# Strand pairing, a tryptophan and two acidic residues: a worked example on MSS4

The target is the guanine nucleotide exchange factor MSS4 from Saccharomycetaceae, possibly one domain of it. The binder is a 64-residue miniprotein.

Target sequence: MRAQCAFPGCHSAIIEITEPRTAQLPPDALESFQLMQRPDSKLGQFVIVDDVWDFDNIGVSKDLPNQSKPIEVSFNWNNKHYSVDRCIKYLICADCDRGPIGVVVHTKENQQLYILSLDSTSSK

Starting binder sequence: QIEVDYVIRRVGDRRILIVIVRDRDGRGRRVVRVIIYVNERDGTRVFEYVLPDEDEVRKIIRLI

The predicted pose of the binder on its target:
Amino acid sequence: MRAQCAFPGCHSAIIEITEPRTAQLPPDALESFQLMQRPDSKLGQFVIVDDVWDFDNIGVSKDLPNQSKPIEVSFNWNNKHYSVDRCIKYLICADCDRGPIGVVVHTKENQQLYILSLDSTSSK
Amino acid sequence: QIEVDYVIRRVGDRRILIVIVRDRDGRGRRVVRVIIYVNERDGTRVFEYVLPDEDEVRKIIRLI
């Protein structure tokens, strides 16, 4: 199964969805990151990687909204606990530039992670 | 002020990184440099475009 751009006429392949890459985040994570949400999609599931080269196609943009409040998102991934320290950039579709569909974060555990929303993308 | 965006593309065994450097001042935001790294099994090729216009940038990104 592969995450792809959900926008009509695009469907750019983004990344293969595998269990080790998948994580459940808090119910408000999508709003906290200010990500696009497909209508009626409330999975709360995300794809997480620590190497941007794991993506098939992805855009990484510095055009983050002004974050006036700390992001309070914590999650478990690969048997470790992480807490977001700050959002660095957004993830967008490489082909159509639509999004945001994910974030690049720095964690309090001093790791950079790439977090793609499965509520912002489609699958095939 | 210098702002950096990038795009990752993967075409077969080829990994492509497109780095887009913009300068933002009181008159707006413009692309001042595009750097393309094409990673293949036998090495990395680098292409650089200085002060391209926005239409040229779109064509460069789409051709890769």

## The site

The target offers three kinds of surface. V52, W53 and F55 form a greasy patch. D56, D63 and D95 carry negative charge, while K62 and K89 carry positive charge. The strand residues I58 and V60 offer their backbones for pairing.

The binder's first strand answers most of this. Y6 and I8 pair backbone to backbone with V60 and I58, and R10 does so with D56. D5 forms a salt bridge with K89, and R9 one with D95. From the second strand, R15 and L17 lie against W53.

Every structure and every verdict on binding below comes from a structure prediction model, not from the lab. Each trial is compared with the best design so far, called the reference; the starting binder is the first.

## Trial 1: D5E/R15K

The D5E/R15K variant may well bind the target far more tightly than the reference, on the model's prediction, so both swaps are carried forward. D5 held K89 by a salt bridge and also engaged S61 and K62; E5 touches only S61. R15 merely lay against W53, whereas K15 keeps that contact, hydrogen-bonds to the backbone of W53, D54 and F55, and forms a salt bridge with D56. The likely gain is at position 15, where a positive charge now meets an acid, though the swaps were not separated.

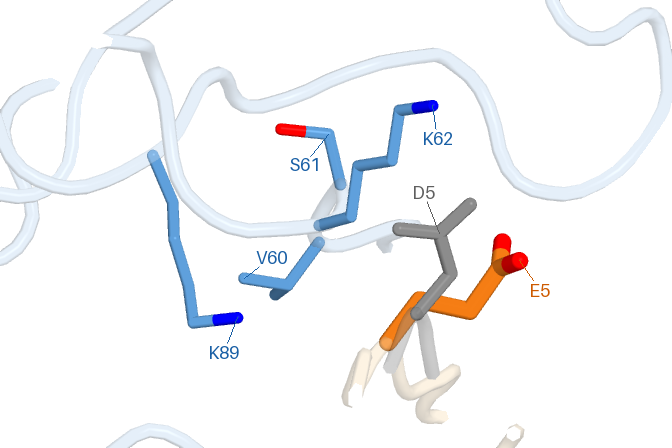
D5E, with the old side chain gray, the new one orange and the target's S61, K62 and K89 blue. Throughout, dashed lines are the polar contacts of just the one model drawn; the text follows the consensus of the predictions, so the two can differ.

## Trial 2: I8M/N39R

Applied to this binder, I8M/N39R is predicted to be beneficial for binding the target, and both swaps join the reference. M8 keeps the backbone pairing with I58 and the contacts with V52, W53 and F55. R39, like N39, rests on W53. Methionine's long, flexible, greasy side chain plausibly suits this patch, but the contacts barely change and do not settle which swap matters.

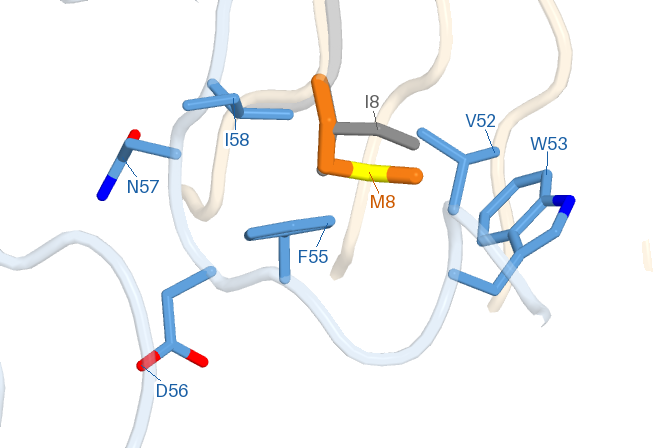
I8M beside the target's V52, W53, F55 and I58.

## Trial 3: R9Y/R10K/L17S/R39F

Note: R9Y/R10K/L17S/R39F is expected to weaken the complex severely, so the reference stands. There, R9 forms a salt bridge with D95, R10 binds D56 and N57, and L17 covers V52 and W53. The model settles on no reliable placement for the variant, so its new contacts cannot be read. One plausible factor is the loss of R9's positive charge opposite D95.

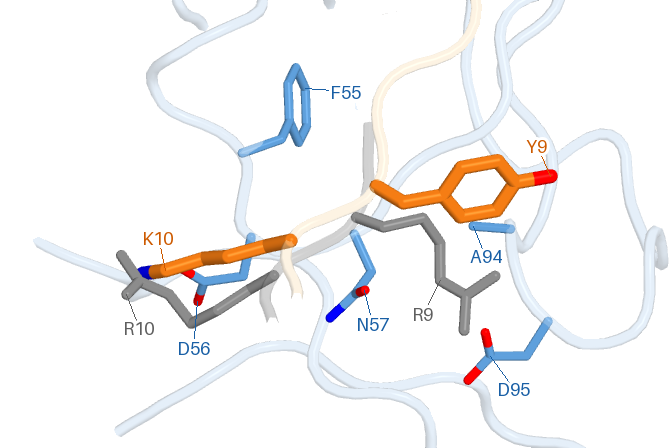
R9Y and R10K, laid onto the earlier design's pose, near the target's D56, N57 and D95.

## Trial 4: Y6F/M8Q

Predicted binding by the Y6F/M8Q variant trails that of the reference by a wide margin, and neither swap is kept. In the reference, Y6 touches V52, V60, K89 and Y114 and hydrogen-bonds to Y114, while M8 sits on the greasy patch. The variant's interface is not confidently modelled. Polar glutamine is probably a poor match for V52, W53 and F55, though Y6F may contribute.

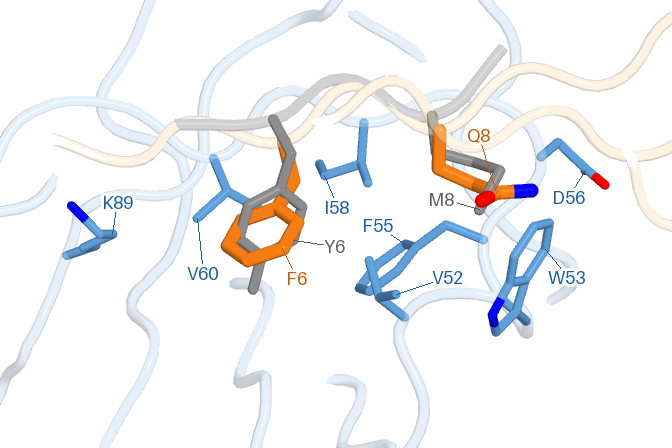
Y6F and M8Q near the target's V52, W53, F55 and V60.

## Trial 5: Y6L/R9N

Within the binder, the Y6L/R9N change is predicted to decrease affinity for the target, plainly but not drastically; the reference is unchanged. L6 keeps the backbone pairing with V60 but loses the contacts with V52, K89 and Y114. N9 hydrogen-bonds to N57 and D95, yet an uncharged asparagine cannot replace arginine's salt bridge with D95, which may be part of the cost.

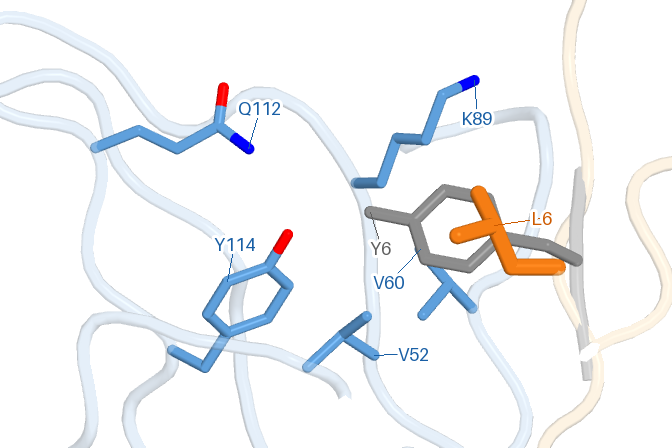
Y6L near the target's V52, V60, K89 and Y114.

## Trial 6: M8F/K15Y

The M8F/K15Y variant may well bind the target far less tightly than the reference, according to the model, and is set aside. K15 had joined W53 and F55 by hydrogen bonds to their backbones and D56 by a salt bridge. No dependable pose shows what replaces these. Tyrosine brings no positive charge to D56, a likely handicap, but M8F came with it and could share the blame.

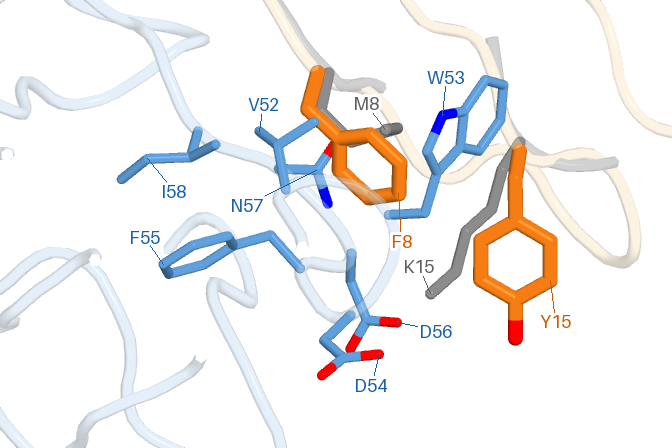
M8F and K15Y, laid onto the earlier design's pose, near the target's W53, F55 and D56.

## Trial 7: Y6R/R9W/R10K/R39E

Applied to this binder, Y6R/R9W/R10K/R39E is predicted to be strongly detrimental to binding the target, and the reference holds. Four contact positions change at once and the modelled interface is too uncertain to read. R9W removes the positive charge facing D95, which may hurt; the share of each swap is unknown.

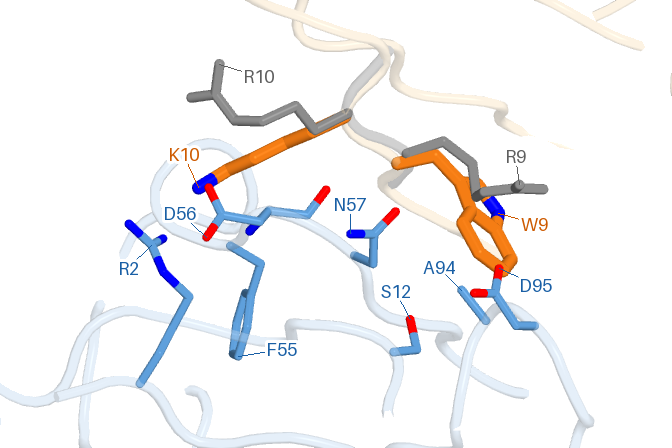
R9W and R10K, laid onto the earlier design's pose, near the target's D56, N57 and D95.

## Trial 8: Y6H/K15I

Note: Y6H/K15I is expected to weaken the complex with the target greatly, so neither swap is adopted. The reference's Y6 spans V52, V60, K89 and Y114, and its K15 pairs with D56. The variant has no trustworthy contacts to compare. Isoleucine can still be greasy beside W53 but cannot answer D56's charge, a probable weakness.

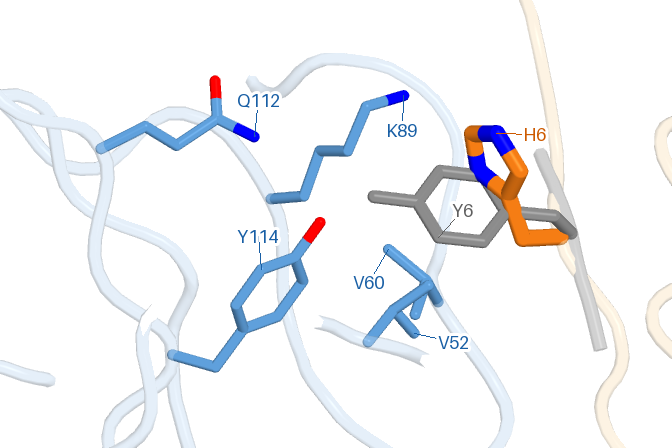
Y6H, laid onto the earlier design's pose, near the target's V52, V60, K89 and Y114.

## Trial 9: V7I/Y37A

Predicted binding by the V7I/Y37A variant resembles that of the reference, which is retained. V7 only grazes I58, G59 and A94, and I7 does the same. A37 still touches W53, as Y37 did. Valine and isoleucine are both greasy and similar in size, so a small effect at position 7 is unsurprising.

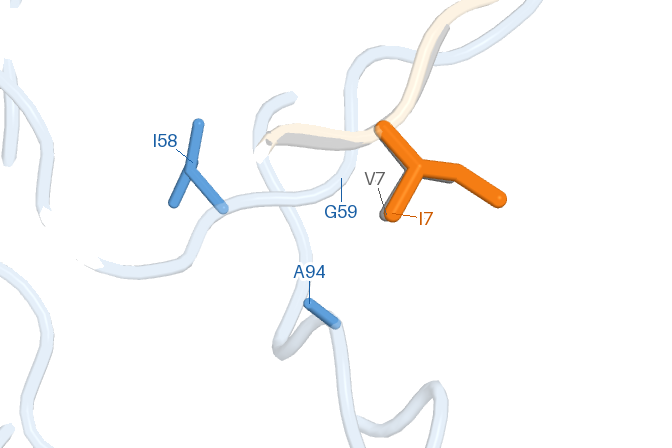
V7I beside the target's I58, G59 and A94.

## Trial 10: E5D/V7P

Within the binder, the E5D/V7P change is predicted to decrease affinity for the target sharply, and the reference stays. E5 touched S61 and V7 lightly met I58, G59 and A94; the variant's own contacts are not reliably placed. E5D preserves the charge, so proline is the likelier culprit: its rigid ring and missing backbone NH suit strands poorly.

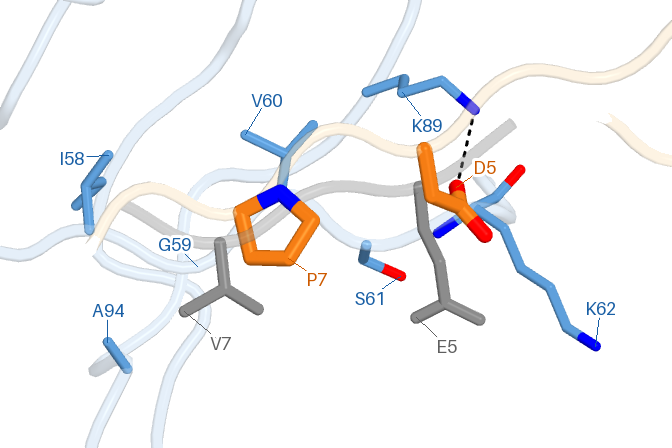
E5D and V7P near the target's G59, S61, K62 and A94.

## Trial 11: E5Y/Y6F/L17N/R39Q

The E5Y/Y6F/L17N/R39Q variant may well bind the target far less tightly than the reference, the model suggests, and none of it is kept. L17 had covered V52 and W53, where asparagine would be polar against a greasy surface. That is one possible reason among four swaps, and with no firm pose the contacts cannot rank them.

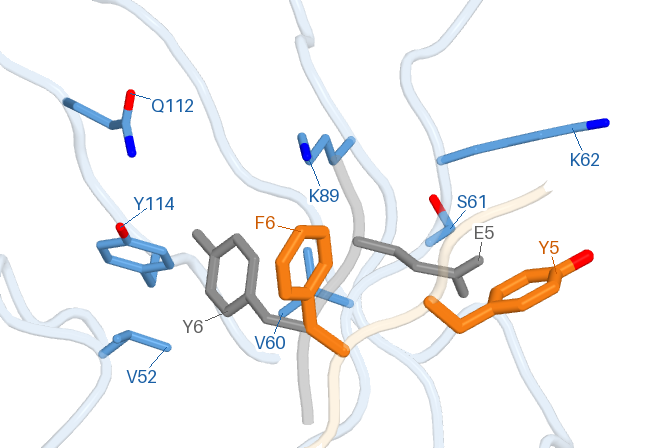
E5Y and Y6F near the target's V60, S61, K62 and Y114.

## Trial 12: E5M/Y6W

Applied to this binder, E5M/Y6W is predicted to be detrimental to binding the target, by a plain margin, so the reference does not change. W6 keeps the pairing with V60 and the contacts with V52 and Y114, and adds I58, but loses K89 and the hydrogen bond to Y114. M5 moves from S61 to K62. Methionine there lacks glutamate's negative charge beside the lysine, which may matter.

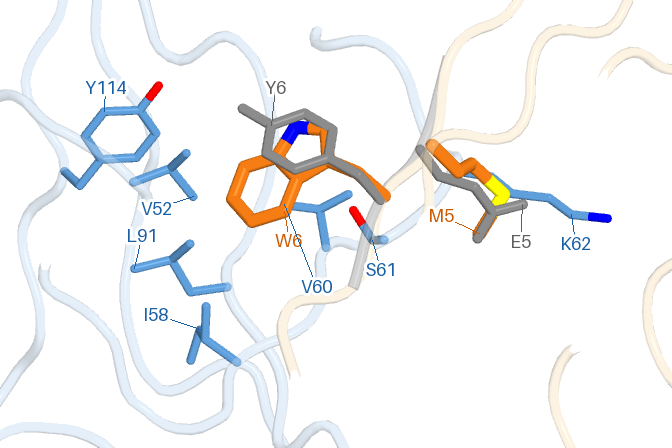
E5M and Y6W near the target's V52, V60, K62 and Y114.

## Trial 13: V7W/M8W

Note: V7W/M8W is expected to weaken the complex with the target severely, and the reference is kept. V7 made only light contact, while M8 both paired with I58 and covered V52, W53 and F55. The variant's contacts are not confidently resolved. Two neighboring tryptophans are much bulkier than valine and methionine, and crowding is a reasonable suspicion.

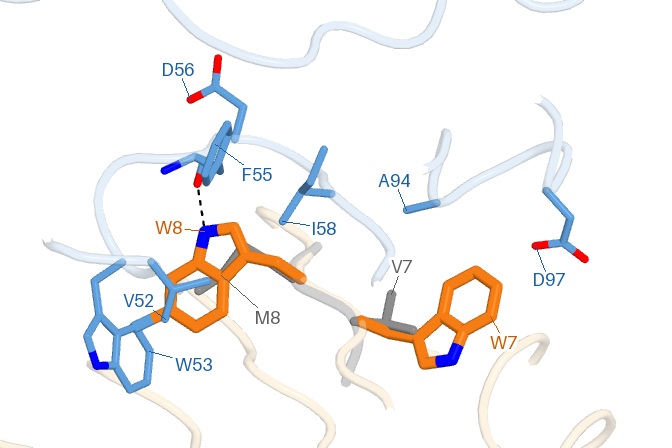
V7W and M8W near the target's V52, W53, F55 and A94.

## Trial 14: Y6M/V7I/V32I/K59R

Predicted binding by the Y6M/V7I/V32I/K59R variant surpasses that of the reference, and all four swaps are carried forward. M6 keeps the pairing with V60 but gives up V52, K89 and Y114, including the hydrogen bond to Y114. I7 still makes only light contact, I32 and R59 make no steady contact, and E5 now also touches K62. These contacts do not explain the gain, and no single swap can claim it.

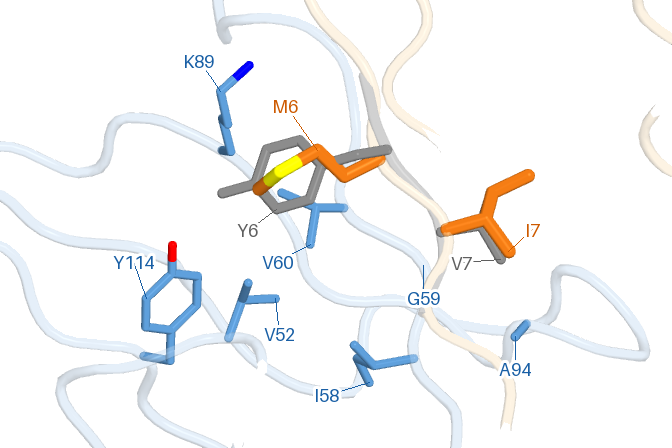
Y6M and V7I near the target's V52, V60, K89 and Y114.

## Trial 15: R9K/G43E

Within the binder, the R9K/G43E change is predicted not to alter affinity for the target appreciably, and the reference remains. R9 hydrogen-bonds to the backbone of A94 and forms a salt bridge with D95. K9 keeps the salt bridge and rests against A94. Retaining the positive charge probably explains the tolerance. E43, like G43, has no steady target contact.

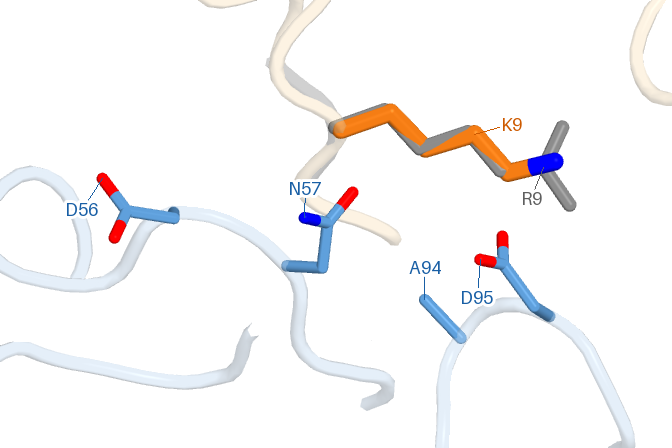
R9K near the target's A94 and D95.

## Trial 16: M6L/R9K

The M6L/R9K variant may well bind the target less tightly than the reference, in the model's estimate, and is not adopted. K9 again holds D95, and R9K was tolerated alongside G43E, so suspicion falls on M6L. Yet L6 makes the same contacts with V60 as M6, and the only other recorded loss is E5's touch on K62. The contacts leave the drop largely unexplained.

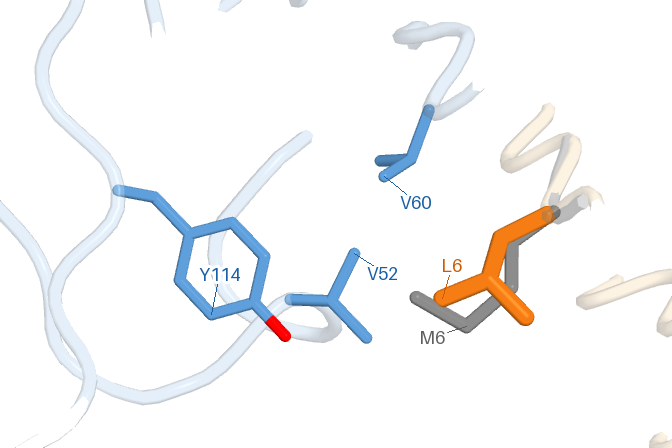
M6L near the target's V52, V60 and Y114.

## Trial 17: R9F/R39F

Applied to this binder, R9F/R39F is predicted to be highly detrimental to binding the target, leaving the reference in place. R9 had joined A94 and D95, and R39 had rested on W53. No clear interface emerges for the variant. Phenylalanine cannot pair with D95's charge, a likely problem, although R39F may add to it.

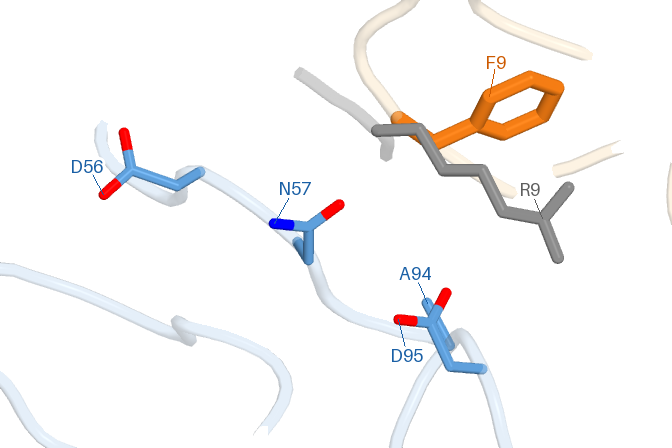
R9F, laid onto the earlier design's pose, near the target's A94 and D95.

## Trial 18: R9T/R10I

Note: R9T/R10I is expected to weaken the complex with the target greatly, so the reference is again retained. T9 hydrogen-bonds to N57 but loses A94 and D95. I10 still touches D56 but loses its salt bridge, the backbone pairing and the backbone hydrogen bond to N57. Removing two positive charges beside two acids is a sensible explanation.

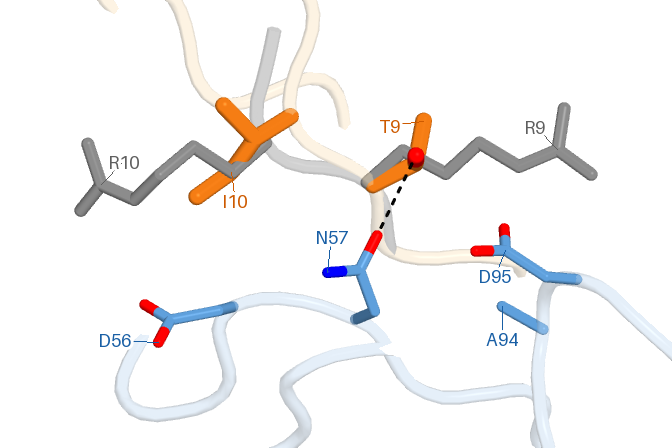
R9T and R10I near the target's D56, N57, A94 and D95.

## The final design

The best design is the one reached in trial 14. It carries D5E, Y6M, V7I, I8M, R15K, V32I, N39R and K59R, and is predicted to bind far better than the start.

Final binder sequence: QIEVEMIMRRVGDRKILIVIVRDRDGRGRRVIRVIIYVRERDGTRVFEYVLPDEDEVRRIIRLI

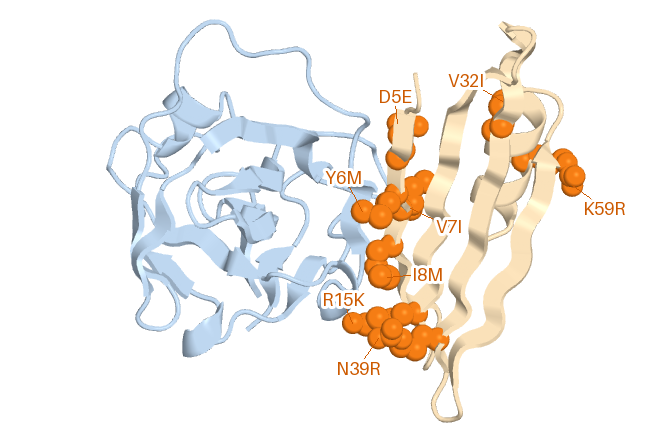
The whole final complex, target pale blue and binder pale orange, with side chains that differ from the start as orange spheres.

## What this target wants from a binder

The predictions favor a first strand that pairs with the backbones of D56, I58 and V60, using R10, M8 and M6. At position 8, a flexible greasy side chain suits V52, W53 and F55; glutamine, phenylalanine and tryptophan each appear only in losing combinations. Position 6 favors methionine, for reasons the contacts do not reveal; leucine looks weaker there.

Positive charge matters beside the acids. Position 9 should carry arginine or lysine for D95, since every uncharged replacement falls in a losing variant. Arginine is the safer choice at position 10, facing D56; lysine there was tried only among other swaps. Lysine at 15 serves both W53 and D56.

Around these, the predictions favor glutamate at position 5, near S61 and K62, and a modest greasy residue at 7, with proline and tryptophan best avoided. Leucine at 17 and arginine at 39 accompany the best design against W53, but their replacements were never tested separately, so that advice is tentative.